The site on this target, a DNA-binding XRE family transcriptional regulator from Nocardia, posed a mixed chemical problem. Its largely helical surface set acidic side chains beside nonpolar ones, so an antibody Fv had to cover hydrophobic groups while leaving carboxylates with polar partners or water. All structures and binding outcomes here were computed, with no measured affinities behind them.

Target sequence: MGTLEDIGGKIRAERRRHRLTQEELAEIAATSTRTVRDIEHGRGSTSIGTVAAVADAVGLTLTVVP

Starting Fv: VH: EVQLQQSGPELVKPGASVKISCKTSGYTSSVYSVYWVKQSLGKSLEWIGGNVMQIPYKTYKQFFKGKATLTVDKSSSTAYMELRSLTSEDSAVYYCARRAIGSKNSETFWGQGTSVTVSS VL: DIVMTQSQKFMSTSVGDRVSVTCKSSQNVNNKLAWYQQKPGQSPKALIYSATNRASGVPDHFTGSGSGTDFTLTISNVQSADLAEYFCQQFYTEPSTFGGGTKLEIK

In silico complex, binder last:
Amino acid sequence: MGTLEDIGGKIRAERRRHRLTQEELAEIAATSTRTVRDIEHGRGSTSIGTVAAVADAVGLTLTVVP
Amino acid sequence: EVQLQQSGPELVKPGASVKISCKTSGYTSSVYSVYWVKQSLGKSLEWIGGNVMQIPYKTYKQFFKGKATLTVDKSSSTAYMELRSLTSEDSAVYYCARRAIGSKNSETFWGQGTSVTVSS
Amino acid sequence: DIVMTQSQKFMSTSVGDRVSVTCKSSQNVNNKLAWYQQKPGQSPKALIYSATNRASGVPDHFTGSGSGTDFTLTISNVQSADLAEYFCQQFYTEPSTFGGGTKLEIK
């Protein structure tokens, strides 16, 4: 669960660095504002595909490491 | 007043590349996309792909991956589309367009179009 | 990709008539639908955004209606200046897609 909080925190940081609202990011990623909020809080209720789309919209790539 | 000014007409040979510019003016306070549309003679409009001007985000329609490269210069508020390996099928008018993101007013603004003619 | 269908490619009408141009999406696009007018030799011009809202400076005889998958542009009291082609576009999801267009001819 710390991993989800780390991902959410990095997405929020990048969104804020670009001065985007959660609503703007949601529109770019074709999802809802609630979904963006849940992702940023690390809730784990959102499909990995949607998390990846939101991350991509702010210039992040999700990956796995050994 | 939002305005989009595109670069002038291009007459090019098969196999060449062309780079079209689209300079936006009129306001800069909202988040917006700039996207590109192809219109072949007598045909409908095809969305090529787009950028969000404020972030490093871009997407392409699958067919245009490898044909089109989209870039932005945020400091000059200019979007670019490069078309490569041109064939007669690439002859068309190309438009840039922009639409605000996260706004109640999502009205689209269009450039004047850039004619590209590929002839041997 | 979401397919946008304008079933009538050509429509013929007279000044003063009421015409309806239809657009159907293959999937729900909510209200993320725009209508454009393109006159010969010109770039497209926004008529309607978000399915029902008139763009800036557009006369009130243009009306957008519908949501989800079925959308209509209604032109009441057609004028000779309405000779144009009309396109719908969805911007719900990428790639964005356009209808095939409807050419309005005026007798």

Numbering is sequential along each chain. H: and L: mark the heavy and light chains, and unprefixed residues belong to the target.

At the start, H:Val31 in CDR-H1 lay against Leu20 and Glu24. In CDR-H2, H:Val52 met Ile28, H:Ile55 met His18 and Leu20, and H:Tyr57 met Ile28 and Ala57. In CDR-H3, H:Ile101 covered Glu24, Glu27 and Ile28, while Glu27 formed a salt bridge with H:Arg99 and a hydrogen bond with the H:Gly102 backbone. Each candidate was built on, and compared with, the best design so far, called the template.

## Candidate 1

Replacing H:Ile55 with Leu and H:Tyr57 with His left predicted affinity about the same. Leucine, an isomer of isoleucine, still rested on His18 and Leu20. The smaller histidine ring kept Ile28 but lost Ala57, with no evident net cost for the pair. Neither replacement was retained.

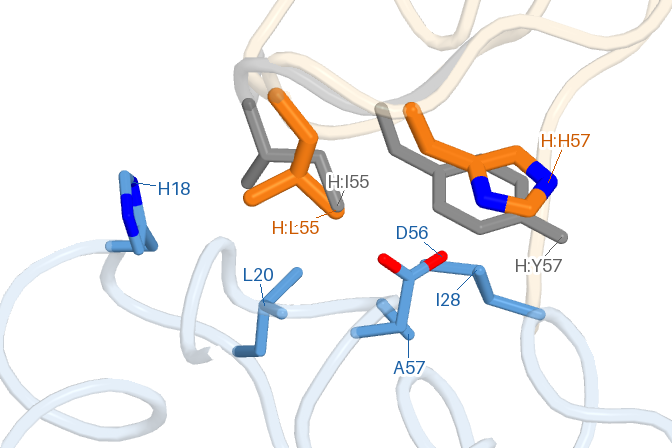
H:Ile55 to Leu and H:Tyr57 to His are shown with His18, Leu20, Ile28, Asp56 and Ala57, with old side chains gray, new ones orange and target residues blue. Here and below, any dashes link polar atoms that lie close in one sampled model; only those that persist from model to model count as bonds in the text.

## Candidate 2

With H:Ile101 to Tyr and H:Thr108 to Val, both in CDR-H3, predicted affinity increased. Tyrosine covered the same three residues as isoleucine, and L:Lys32 in CDR-L1 gained a salt bridge to Glu27. Position H:108 had no stable target contact before or after. A broad ring with a polar hydroxyl plausibly suited the mixed surface, but the replacements were not separated. Both entered the template.

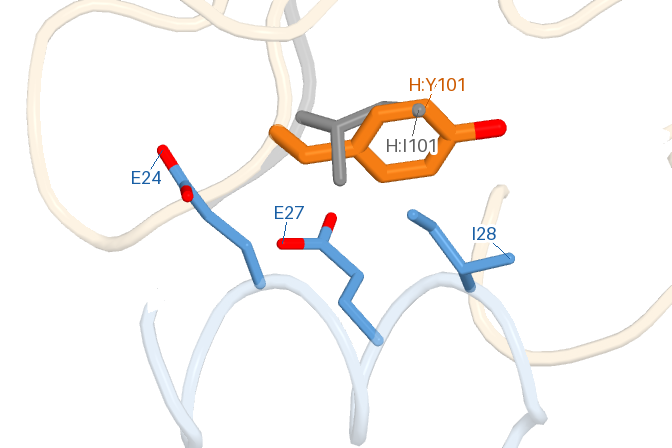
H:Ile101 to Tyr is shown with Glu24, Glu27 and Ile28.

## Candidate 3

Combining H:Ala100 to Pro with L:Thr52 to Ser gave what was expected to be a stronger binder. Neither position, in CDR-H3 and CDR-L2 respectively, engaged the target in either form. Proline restricts the backbone and might have steadied the neighboring H:Tyr101, though the contacts did not explain the gain. Both were carried forward.

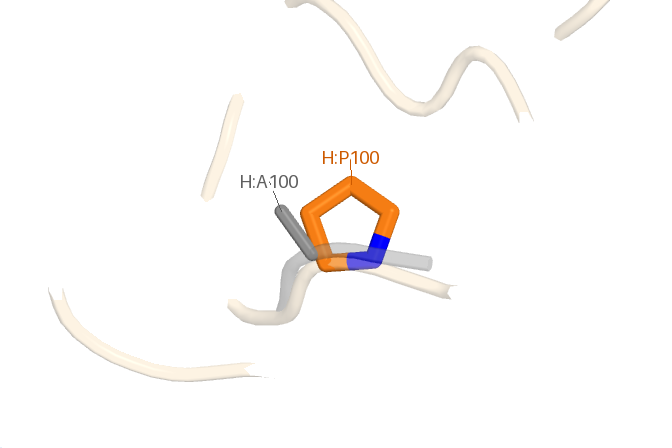
H:Ala100 to Pro is shown, with no target residue near enough to draw.

## Candidate 4

Predicted affinity decreased with H:Gly102 to Arg and L:Glu94 to Pro. The backbone hydrogen bond to Glu27 disappeared, and arginine found no lasting partner despite the nearby glutamates. Position L:94, in CDR-L3, stayed out of contact. The lost bond was a plausible cause, although either replacement could have contributed. The template was unchanged.

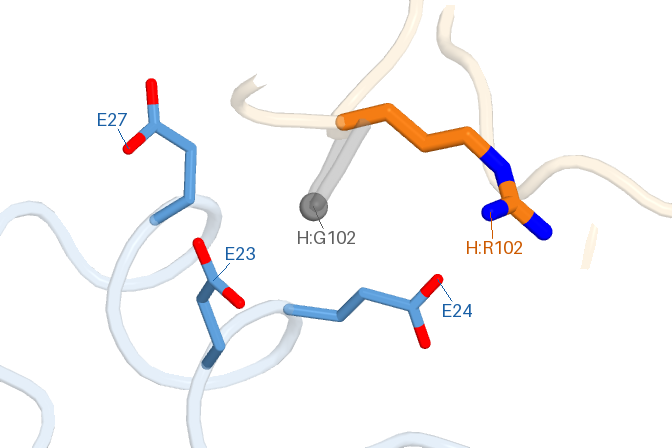
H:Gly102 to Arg is shown with Glu23, Glu24 and Glu27.

## Candidate 5

H:Gly102 to Ser alone produced a candidate expected to be a weaker binder. Even this small side chain removed the hydrogen bond to Glu27 without supplying another contact. Because that bond came from the backbone, its loss suggested that the loop needed the conformational freedom or close approach that glycine allows. Glycine stayed.

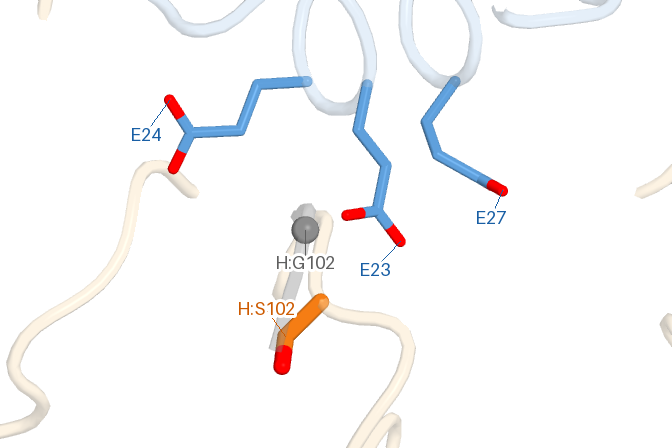
H:Gly102 to Ser is shown with Glu23, Glu24 and Glu27.

## Candidate 6

After H:Tyr101 to Val, predicted affinity decreased sharply. Valine still touched Glu24, Glu27 and Ile28, so the identity of the partners did not explain the drop. Its short side chain probably covered them less fully than the ring had. Tyrosine was kept.

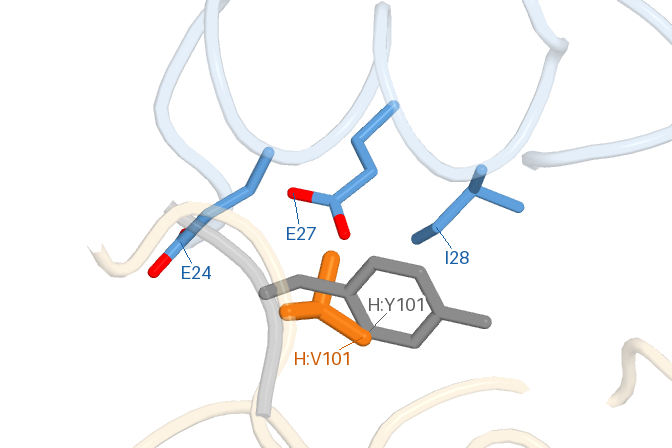
H:Tyr101 to Val is shown with Glu24, Glu27 and Ile28.

## Candidate 7

Changing H:Ser103 to Tyr lowered predicted affinity. Neither residue held a contact with the target from this CDR-H3 position, leaving the cause uncertain. Added bulk beside H:Gly102 may have disturbed the loop. The replacement was discarded.

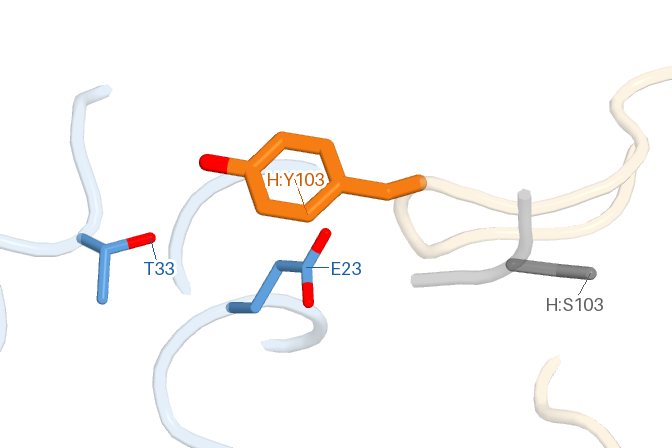
H:Ser103 to Tyr is shown with Glu23 and Thr33.

## Candidate 8

H:Gly102 to Arg, this time by itself, was expected to give a much weaker binder. Whereas glycine had bonded to Glu27, this candidate could not be placed reliably on the target, so its contacts were uncertain. The result fitted a need for glycine that a complementary charge could not offset. The template stood.

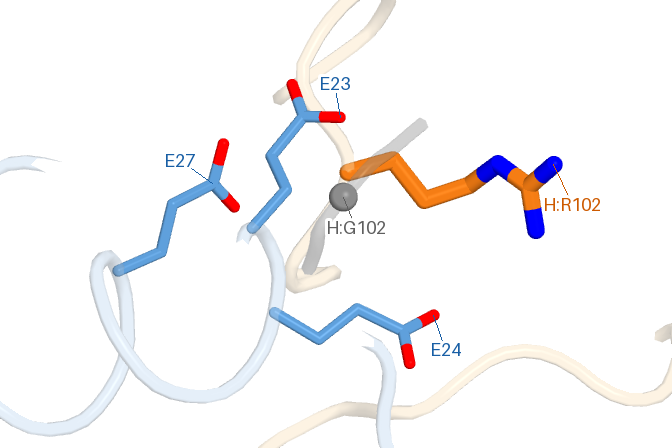
H:Gly102 to Arg is shown with Glu23, Glu24 and Glu27.

## Candidate 9

For H:Ser30 to Asn, predicted affinity was essentially unchanged. Neither small polar residue made a persistent target contact, consistent with a peripheral position in CDR-H1. Serine remained.

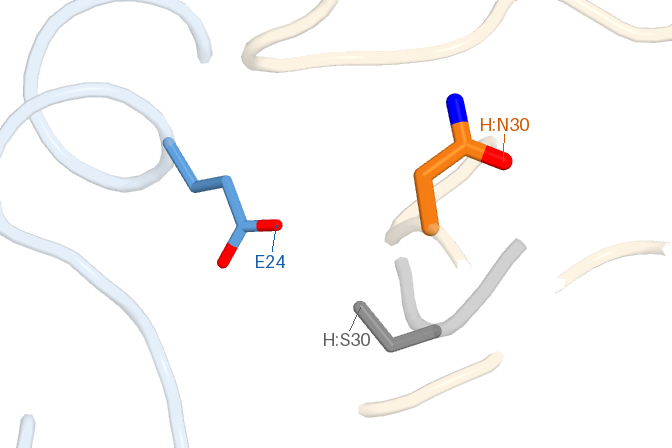
H:Ser30 to Asn is shown with Glu24.

## Candidate 10

L:Phe91 to Leu increased predicted affinity. This CDR-L3 position had no stable contact with the target as either residue, so any explanation was indirect. A smaller hydrophobic side chain might have let the neighboring loops settle more favorably. Leucine joined the template.

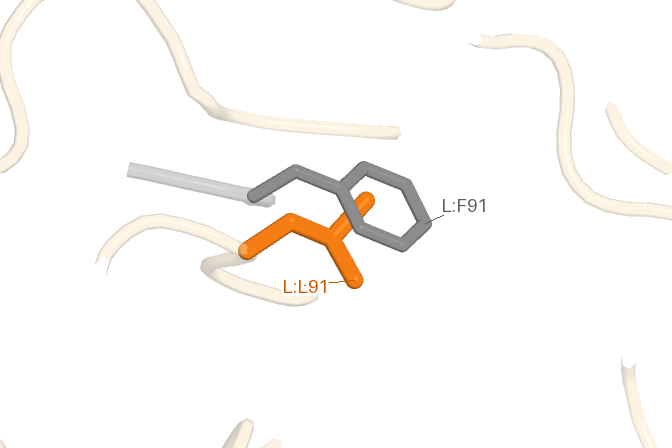
L:Phe91 to Leu is shown, with no target residue near enough to draw.

## Candidate 11

Together, H:Tyr101 to Ile and L:Glu94 to Asp made little difference to predicted affinity. Isoleucine preserved the contacts with Glu24, Glu27 and Ile28, and L:94 remained unengaged. The pair could have been individually neutral or mutually offsetting. Neither was adopted from this candidate.

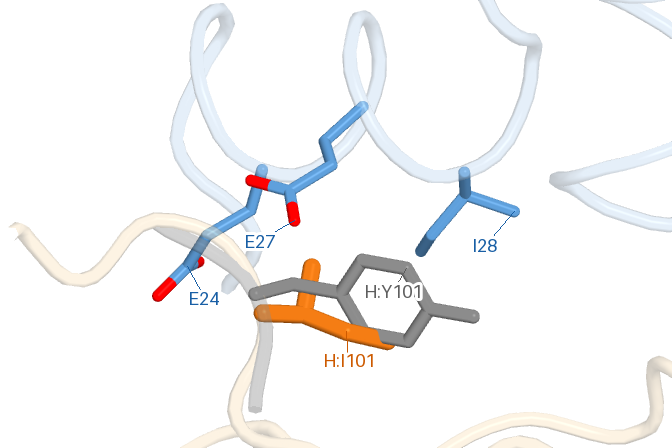
H:Tyr101 to Ile is shown with Glu24, Glu27 and Ile28.

## Candidate 12

The H:Tyr101 to Leu candidate was expected to be a weaker binder. Leucine reached Glu27 and Ile28 but no longer Glu24. As with valine, a smaller aliphatic group appeared to cover this helical patch less well, and tyrosine was retained.

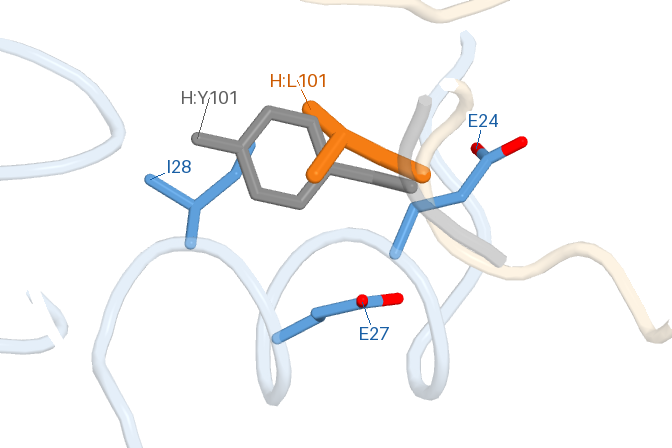
H:Tyr101 to Leu is shown with Glu24, Glu27 and Ile28.

## Candidate 13

Predicted affinity held roughly steady with H:Ser30 to Thr. In the current template serine only grazed Glu24, and threonine made no lasting contact, so that slight touch seemed to matter little. The template did not change.

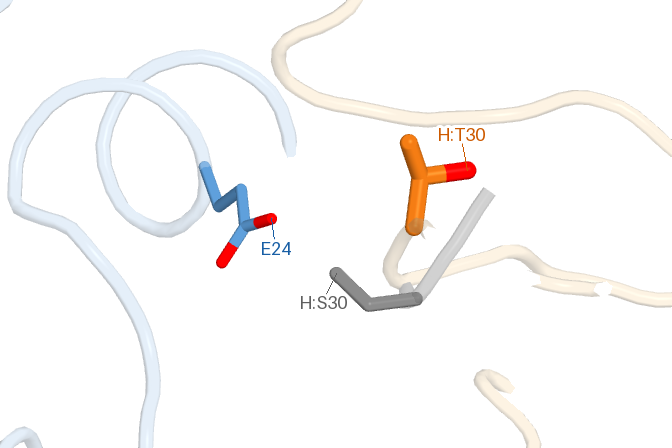
H:Ser30 to Thr is shown with Glu24.

## Candidate 14

Pairing H:Ile55 to Leu with H:Tyr101 to Ile decreased predicted affinity. Both positions kept their partners, and H:Gln54 gained a backbone hydrogen bond to His18, but H:Tyr57 lost Ile28 and Ala57. The new bond apparently did not compensate for reduced packing, although the loss could not be assigned to either replacement. Both were dropped.

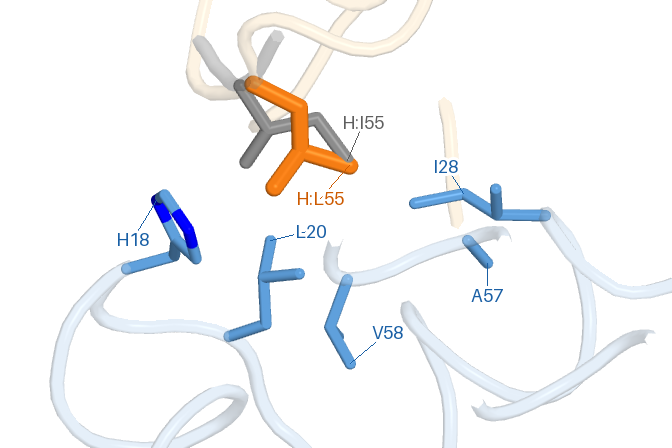
H:Ile55 to Leu is shown with His18, Leu20, Ile28, Ala57 and Val58.

## Candidate 15

On its own, L:Glu94 to Asp yielded a candidate expected to be a stronger binder. It shortened the side chain while keeping the charge, and neither residue engaged the target, so contacts offered no explanation. The gain suggested that aspartate had masked a cost of H:Tyr101 to Ile in candidate 11. It was carried forward.

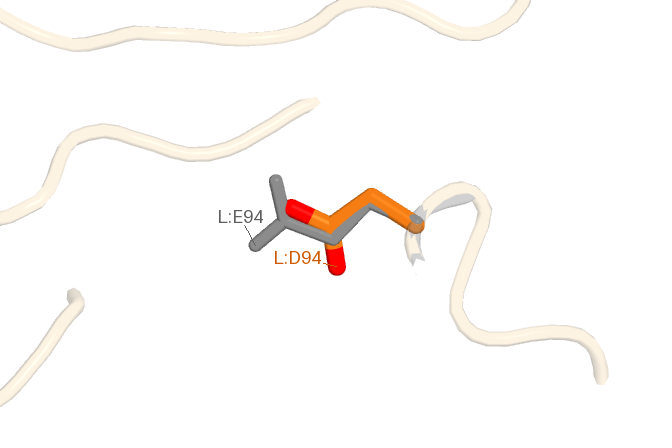
L:Glu94 to Asp is shown, with no target residue near enough to draw.

## Design requirements

Candidate 15 was the best overall, with a confidently modelled interface and much higher predicted affinity than the start. It carried H:Pro100, H:Tyr101, H:Val108, L:Ser52, L:Leu91 and L:Asp94.

Final Fv: VH: EVQLQQSGPELVKPGASVKISCKTSGYTSSVYSVYWVKQSLGKSLEWIGGNVMQIPYKTYKQFFKGKATLTVDKSSSTAYMELRSLTSEDSAVYYCARRPYGSKNSEVFWGQGTSVTVSS VL: DIVMTQSQKFMSTSVGDRVSVTCKSSQNVNNKLAWYQQKPGQSPKALIYSASNRASGVPDHFTGSGSGTDFTLTISNVQSADLAEYFCQQLYTDPSTFGGGTKLEIK

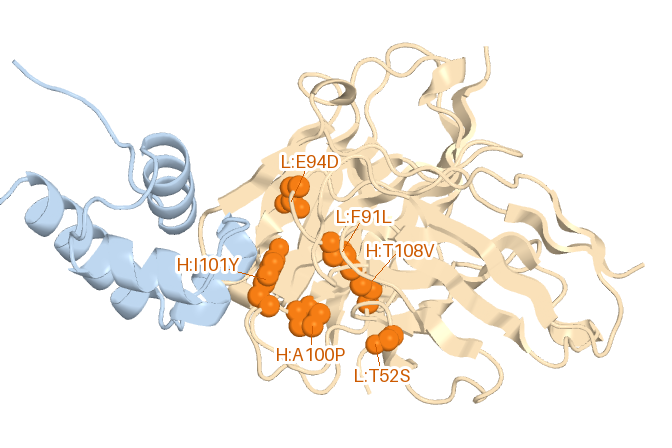
The whole final complex is shown with the target pale blue, the binder pale orange and side chains that differ from the start as orange spheres.

The predictions favored a broad aromatic side chain at H:101, spanning Glu24, Glu27 and Ile28, and glycine at H:102 for the backbone hydrogen bond to Glu27. That glutamate also paired with the positive charge of L:Lys32, while the initial H:Arg99 salt bridge was not among the final contacts.

Nonpolar and aromatic side chains carried the rest of the modelled interface: H:Val31 on Leu20 and Glu24, H:Val52 on Ile28, H:Ile55 on His18 and Leu20, H:Pro56 on His18, and H:Tyr57 on Ile28, Asp56 and Ala57. Outside direct contact, the predictions favored the smaller leucine at L:91 and aspartate at L:94, and tolerated small polar alternatives at H:30. They argued against valine or leucine at H:101, tyrosine at H:103, and giving up H:Gly102, whether for a small serine or a positively charged arginine.